Scientist: The target is a Thermoactinomycetaceae peptidyl-prolyl cis-trans isomerase: MEAIILITGKVNHTVTLDPTLWIFDERRFEMKEYFPDIDGLGMEFAPFLAHAEPQVDADHVVLHQQDGTQIPLSLKAAQQAILQFAEQGKPIGSDGPALFYLNDGSHRNQPIGSIRKVEVK

The starting binder is a nanobody, numbered sequentially: QVQLVESGGGLVQAGGSLRLSCVVSGSVFDLSAVGWYRQAPGKQRELVAAIIYLIPIYYVDSVKGRFTISKDNAKKTVYLQMNSLKPEDTADYFCNLNDGTKSDFNVWGQGTQVTVSS

Predicted complex (target, then binder):
Amino acid sequence: MEAIILITGKVNHTVTLDPTLWIFDERRFEMKEYFPDIDGLGMEFAPFLAHAEPQVDADHVVLHQQDGTQIPLSLKAAQQAILQFAEQGKPIGSDGPALFYLNDGSHRNQPIGSIRKVEVK
Amino acid sequence: QVQLVESGGGLVQAGGSLRLSCVVSGSVFDLSAVGWYRQAPGKQRELVAAIIYLIPIYYVDSVKGRFTISKDNAKKTVYLQMNSLKPEDTADYFCNLNDGTKSDFNVWGQGTQVTVSS
């Protein structure tokens, strides 16, 4: 069973993400480049969000976690997000398939896990 | 220095089976991520199956239920068992190895040809 993340809502194109495949994506980077104390590999979220093409009236996004929890983020915060997809050489476990890190200058290392959908509103 | 050598390709009738092997030398193999890719003439290279450690993580839809990726750490070998082969499986097959802890480690093999006759 694979876990995916869907980008949907006020977008021109629904985008399906499979973070387990990002080990083969040349855009991947080591998390230490953004967060020195975090080992692992990550991807920037912005290119995926851009690929979905948020509509001109899009205002924010809502992260939908597996348990139904909804977390609103500004569109700018989503565009700056870093998604960790590997930890200690392995895919993210039960909190996967990716961990969202806000990259907003606060230096917070507390990721948001278990995300299944990013809904643009 | 890491090298990948593919083998096991050849000519086979539709409905037949082949097992491809990708032997890895010169690196830490246990934490590797290995993908099998294929490229048919005139087409772009396509990820077919992938395995991280001992866990298969991906199969392209056209091969699900027919192909199985597996890994033997003792022999430093990744296998692609291809069953119920179809003419559209005809391609050069390549293995690709990445280190799951580094972003700049990526190695390709030279490939092995699979031809499936109708």

Colleague: Every structure and effect here is predicted; none is measured.

Scientist: Would binder mutations Y53F+K102R+S103A be expected to raise or lower binding?

Colleague: The starting design has no reliable pose, so its contacts are unknown. Raise it, most likely, making this the running best. In CDR3, A103 rests against target R28 and F29, and its backbone hydrogen-bonds to target E30, which R102 grazes. F53 in CDR2 finds no lasting contact. The credit can't be divided.

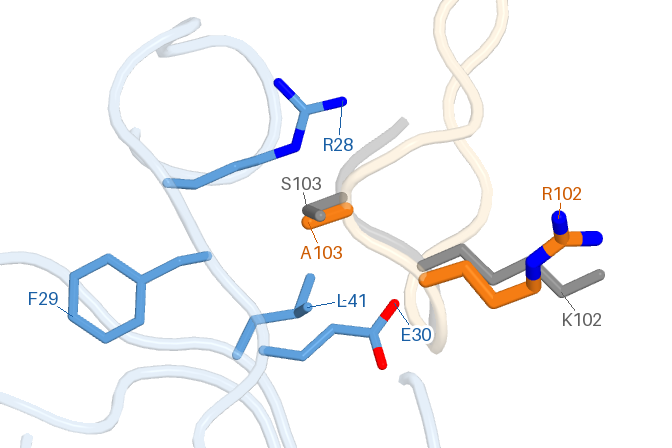
S103A and K102R beside target R28, F29, E30 and L41, with old side chains gray, new ones orange and target residues blue. Each close-up shows one of several predicted models, with close polar atoms joined by dashes; the text goes by what most predictions agree on, which may be fewer bonds.

Scientist: What happens with L31D+P56I, in CDR1 and CDR2? Neither old residue consistently touches the target.

Colleague: Predicted binding improves, and both carry forward. D31 meets target G89, and I56 lies against target E2 and T20, perhaps reaching farther than proline can. Binder Y37 and I52 also settle onto target F24, and F53 onto target G89.

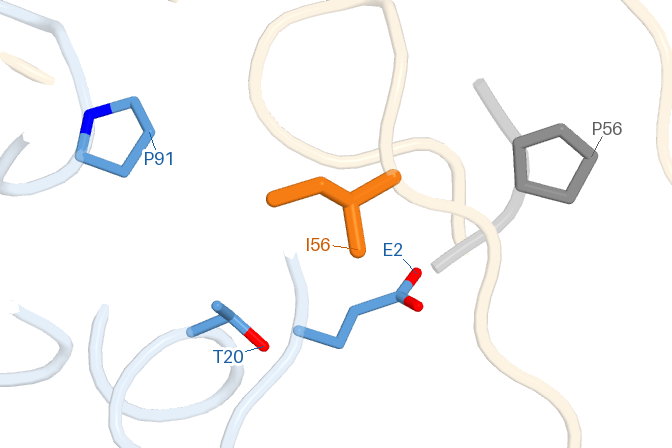
P56I near target E2, T20 and P91, with the old binder laid onto the new pose.

Scientist: Evaluate F53Y+G100D. F53 sits against target I23 and the G89–P91 loop; G100 skims target I23, L41, A86 and G89.

Colleague: Computed affinity decreases sharply, and no dependable pose remains. Burying a hydroxyl or a charge on this largely nonpolar patch could be costly.

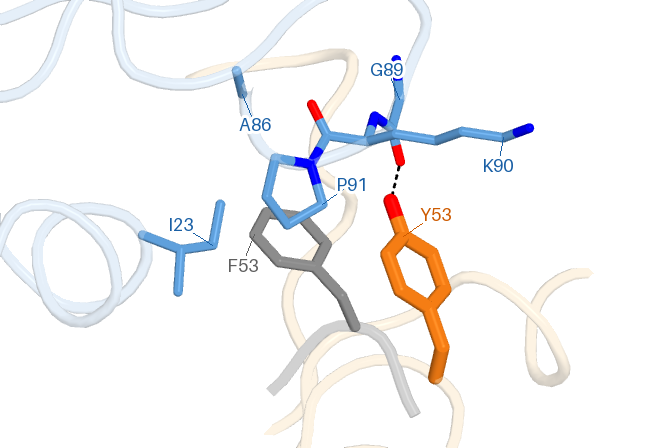
F53Y with target I23, A86, G89, K90 and P91.

Scientist: Can I order Y58D+N98S without losing binding? Y58 leans on target L21; N98 touches target I23 and hydrogen-bonds to target R28.

Colleague: No, binding likely drops steeply, and the pose becomes uncertain. Aspartate is a poor partner for leucine, and serine may be too short for the hydrogen bond.

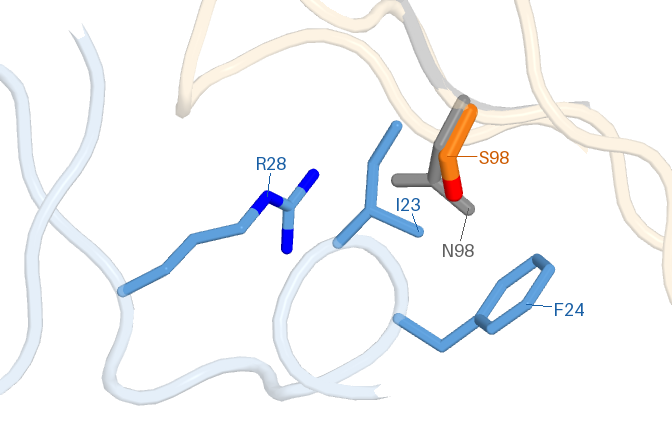
N98S with target I23, F24 and R28.

Scientist: How does A50L+Y58D compare with the running best? A50 contacts target F24, and Y58 target L21.

Colleague: It falls far short in predicted affinity, with no settled pose. Leucine may crowd target F24, though Y58D, shared with the previous trial, could be enough alone.

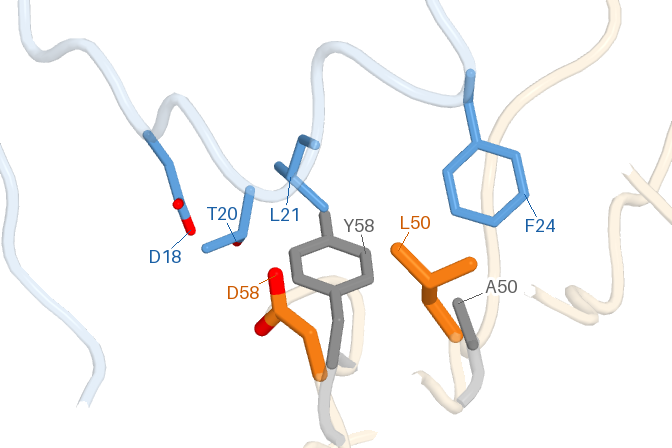
A50L and Y58D laid onto the earlier pose, near target D18, T20, L21 and F24.

Scientist: Is L54G+G100N+T101N better, worse or the same? L54 has no stable contact, while G100 and T101 only brush the target around L41 and G89.

Colleague: Far better in the prediction, so it becomes the running best. N100 presses against target G89, and N101 hydrogen-bonds to that glycine's backbone. Neutral amides plausibly suit an exposed backbone. G54 stays clear, F53 gains target A86, and Y37 leaves target F24.

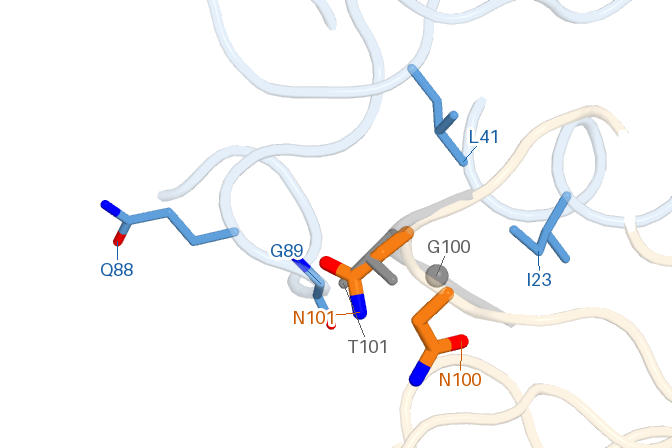
T101N and G100N with target I23, L41, Q88 and G89.

Scientist: Would F53W+Y58F+D104E be expected to raise or lower binding? F53 nestles against target F85, A86 and G89–P91, Y58 covers target L21, and D104 is near negatively charged target E30.

Colleague: Lower it greatly, most likely. W53 touches target T20, K90 and P91 but loses F85, A86 and G89, suggesting the larger ring fits less well. F58 keeps its contact, and E104 keeps the charge conflict.

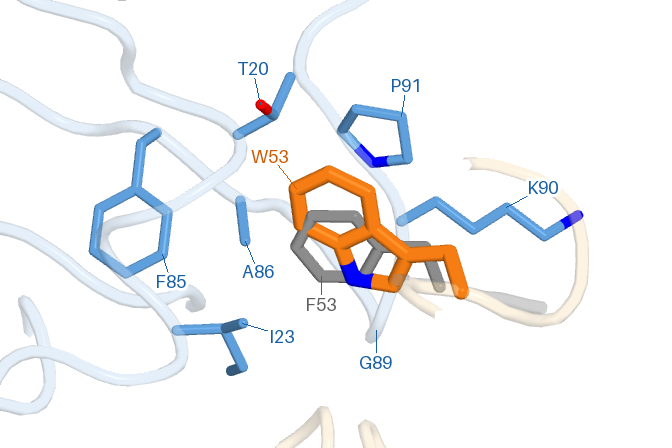
F53W with target T20, I23, F85, A86 and G89–P91.

Scientist: What happens with F53T+Y58I+R102V? The rings hold those same contacts, and R102 grazes target R28, E30 and L41.

Colleague: Modelled binding gets much weaker, with no trustworthy pose. Smaller, branched side chains probably can't replace the broad surfaces of the rings.

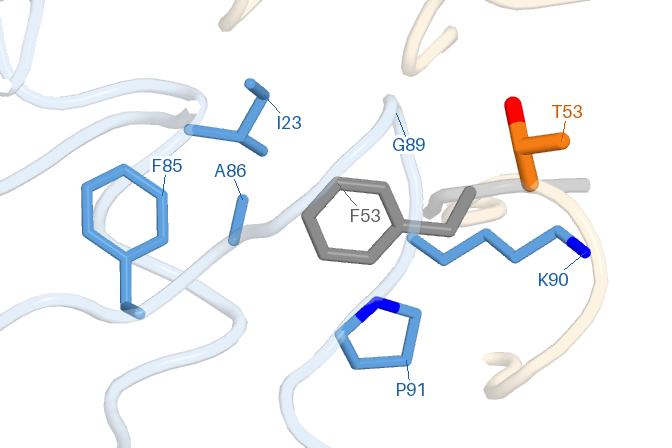
F53T laid onto the earlier pose, near target I23, F85, A86 and G89–P91.

Scientist: Evaluate G35N+A50L. G35 barely reaches target F24, and A50 lies against it.

Colleague: Predicted affinity decreases heavily, and the binder has no clear placement. Both mutations add bulk where the target's ring presumably needs room.

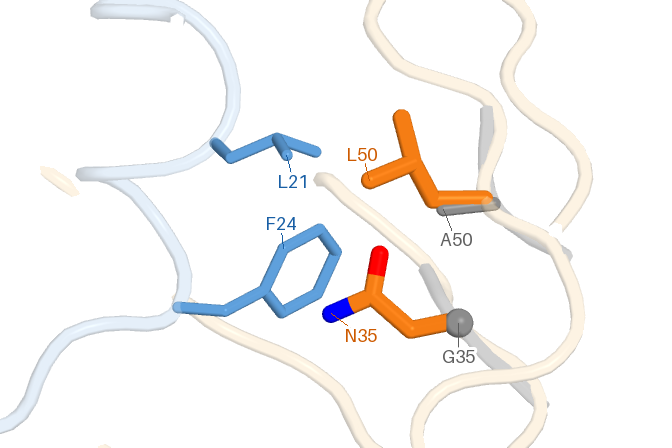
A50L and G35N laid onto the earlier pose, near target L21 and F24.

Scientist: Can I order A33S+N98R without losing binding? A33 touches target I23 and F24; N98 hydrogen-bonds to target R28.

Colleague: Yes, predicted binding improves, and this is the new running best. R98 lies along target I23 and F24, hydrogen-bonds to the I23 backbone and forms a salt bridge with target E26. That may outweigh repulsion from nearby target R28. S33 retains target I23, and Y37 regains target F24.

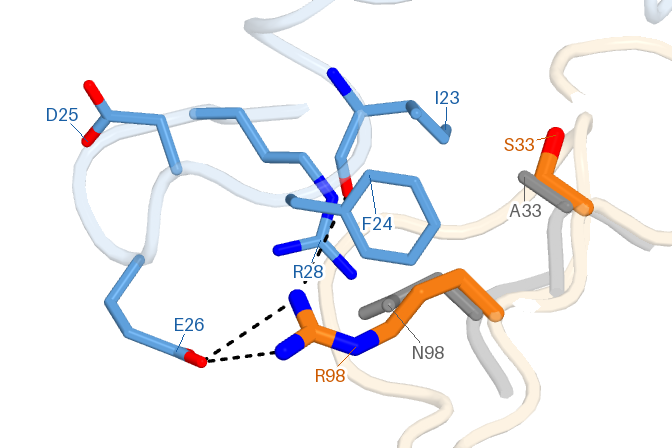
N98R and A33S with target I23–E26 and R28.

Scientist: How does S33W+V34W+R98I compare? S33 and R98 make the contacts just described, and V34 skims target F24.

Colleague: It is predicted to fall well short, without a reliable pose. Isoleucine can't form the salt bridge, and the tryptophans may overfill the space.

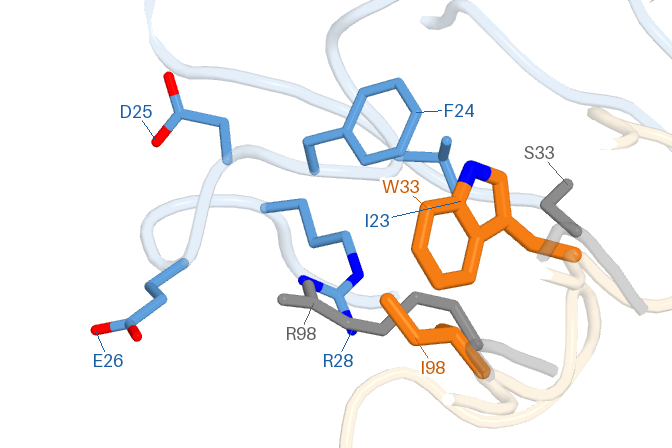
R98I and S33W with target I23–E26 and R28.

Scientist: Is F53W+I56R+I57L better, worse or the same? F53 spans target I23, F85, A86 and G89–P91, I56 meets target T20 and P91, and I57 grazes target E2.

Colleague: Much worse, as modelled. Yet W53 keeps those contacts, both it and R56 hydrogen-bond to target T20, and R56 pairs with target D18. Against that, position 56 leaves target P91, L57 has no lasting contact, I52 loses target T20, and R98 loses its backbone bond. The contacts don't readily explain so large a drop.

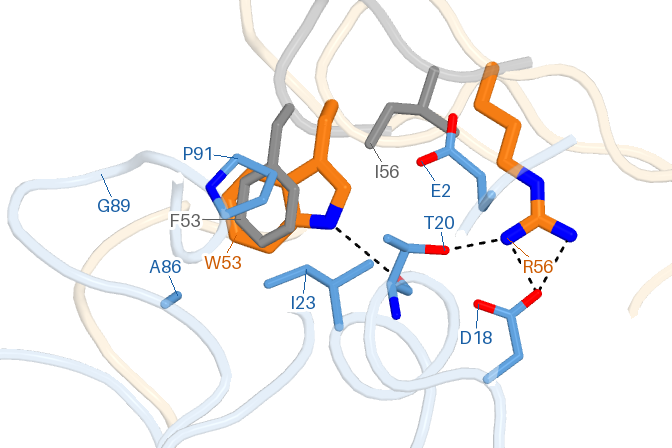
F53W and I56R with target E2, D18, T20, I23, A86, G89 and P91.

Scientist: Would S33N+N100G be expected to raise or lower binding? S33 touches target I23, and N100 target G89.

Colleague: Lower it, most likely. N33 adds target F24 and R98 meets target R28, but G100 makes only glancing contact. F53 loses target I23 and F85, and I56 loses target P91, so the fit there may loosen.

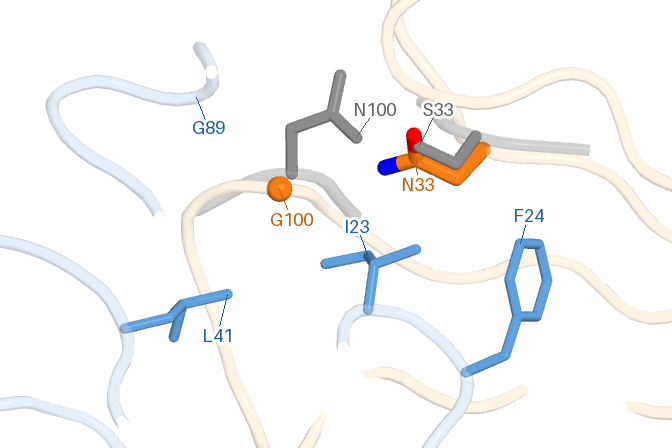
N100G and S33N with target I23, F24, L41 and G89.

Scientist: What happens with S33A+Y58G+A103T? S33 meets target I23 and Y58 target L21. A103 rests on target R28 and F29, its backbone bonded to R28 and E30.

Colleague: Predicted binding gets far weaker. G58 hardly reaches target L21, T103 loses the bond to target R28, and F53 leaves target F85. Gains elsewhere, including N101 bonding to target D39, apparently don't compensate. Alanine at 33 served in earlier running bests, so the other mutations are likelier causes.

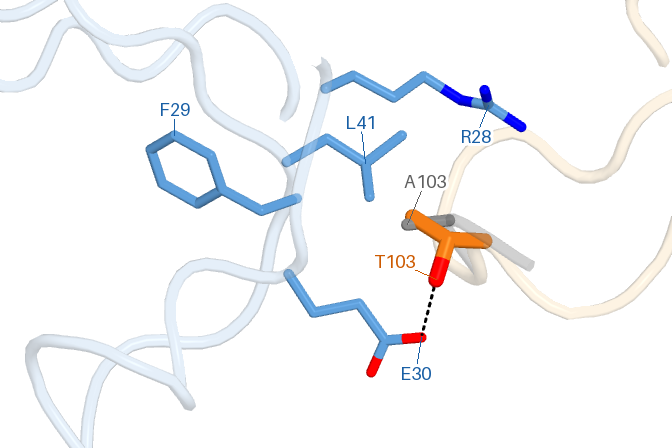
A103T with target R28, F29, E30 and L41.

Scientist: Evaluate V34Y+R102W+A103S. V34 brushes target F24, R102 skims target R28, E30 and L41, and A103 sits as before.

Colleague: Computed affinity decreases. Y34 and S103 preserve the old contacts, W102 leans on target E30, and I56 loses target P91. Removing a positive charge near that glutamate might matter, but the cause is unclear.

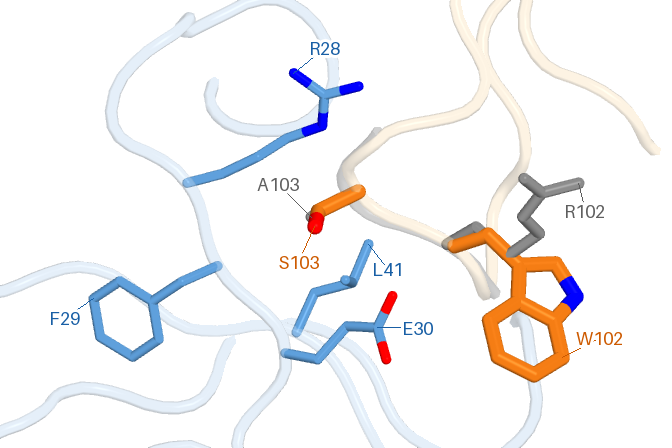
A103S and R102W with target R28, F29, E30 and L41.

Scientist: Can I order A50L+I56H+N100I without losing binding? A50 contacts target F24, I56 target T20 and P91, and N100 target G89.

Colleague: No, binding likely drops a long way, with no dependable pose. Every variant carrying A50L has fared this way, consistent with crowding, though it is never tried alone.

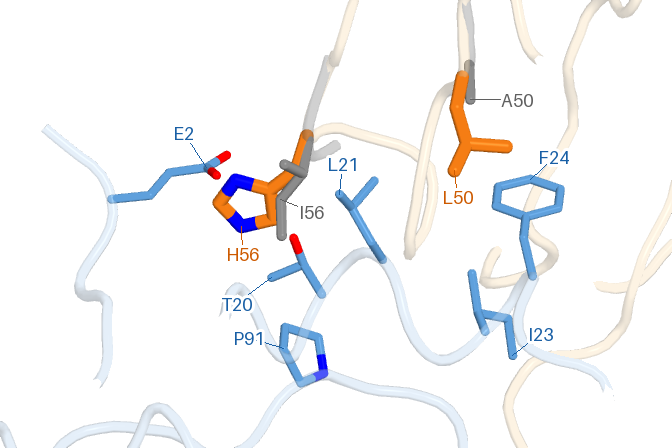
I56H and A50L laid onto the earlier pose, near target E2, T20, L21, I23, F24 and P91.

Scientist: How does I52F+R102Q+A103L compare? I52 touches target T20 and F24; R102 and A103 lie along target R28–E30.

Colleague: It falls far short in predicted binding, and its pose is unresolved. Extra bulk at 52 or 103 may hold the surfaces apart, breaking the backbone hydrogen bonds.

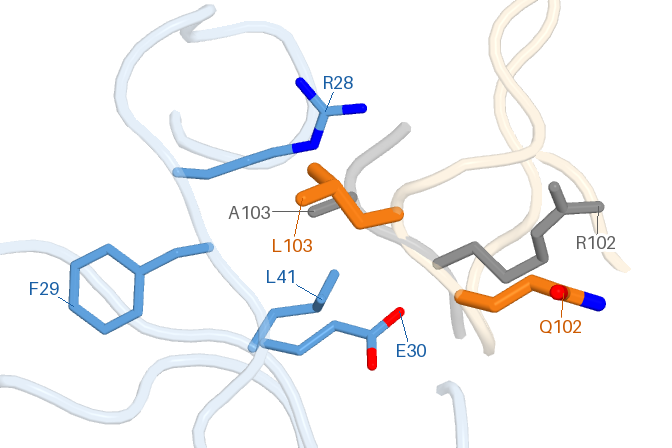
A103L and R102Q with target R28, F29, E30 and L41.

Scientist: Is V34I+I52A+F105V better, worse or the same? V34 grazes target F24, I52 meets target T20 and F24, and F105 brushes target R28.

Colleague: Better, by prediction, and all three are kept. I34 and A52 touch only lightly, but the V105 backbone hydrogen-bonds to target R28, and F53 gains target T20. R98 loses its backbone bond. Smaller side chains at 52 and 105 may let their surroundings sit closer.

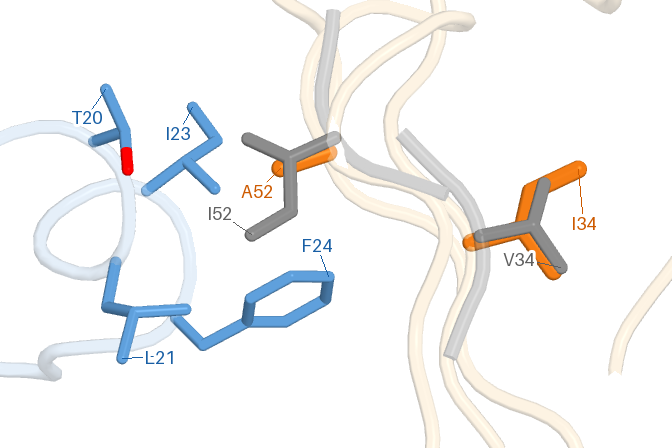
I52A and V34I with target T20, L21, I23 and F24.

Scientist: Which design is best overall?

Colleague: That last one, with a confidently modelled interface and far better predicted binding than the start: QVQLVESGGGLVQAGGSLRLSCVVSGSVFDDSSIGWYRQAPGKQRELVAAIAFGIIIYYVDSVKGRFTISKDNAKKTVYLQMNSLKPEDTADYFCNLRDNNRADVNVWGQGTQVTVSS

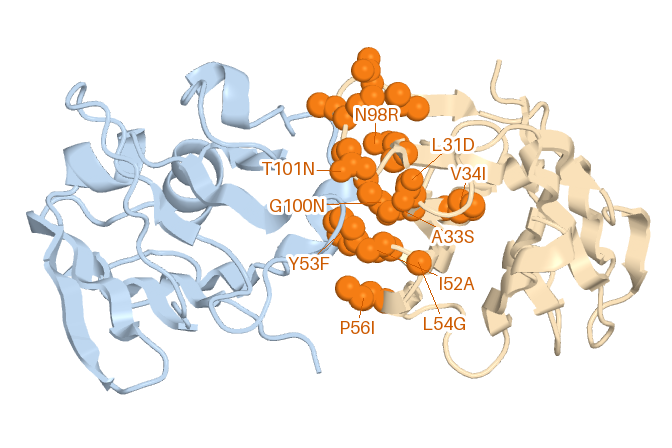
The final complex, target pale blue and binder pale orange, with side chains that differ from the start as orange spheres.

Scientist: What does this target want from a binder?

Colleague: The predictions favor nonpolar cover for its short helix and neighboring loop: binder F53 between target I23 and P91, I56 by target T20, and Y58 on target L21. Target F24 is cradled by framework Y37 and L47 with small S33 and A50.

In CDR3, they favor a long positive side chain at 98 for target E26, which N106 also hydrogen-bonds, and neutral amides at 100 and 101 for target G89. Small A103 and V105 accompany backbone bonds to target E30 and R28.

They argue against bulk at 35, 50, 52 and 103, replacing F53 or Y58, and an acid at 100. Since mutations always come in groups, each preference remains an inference.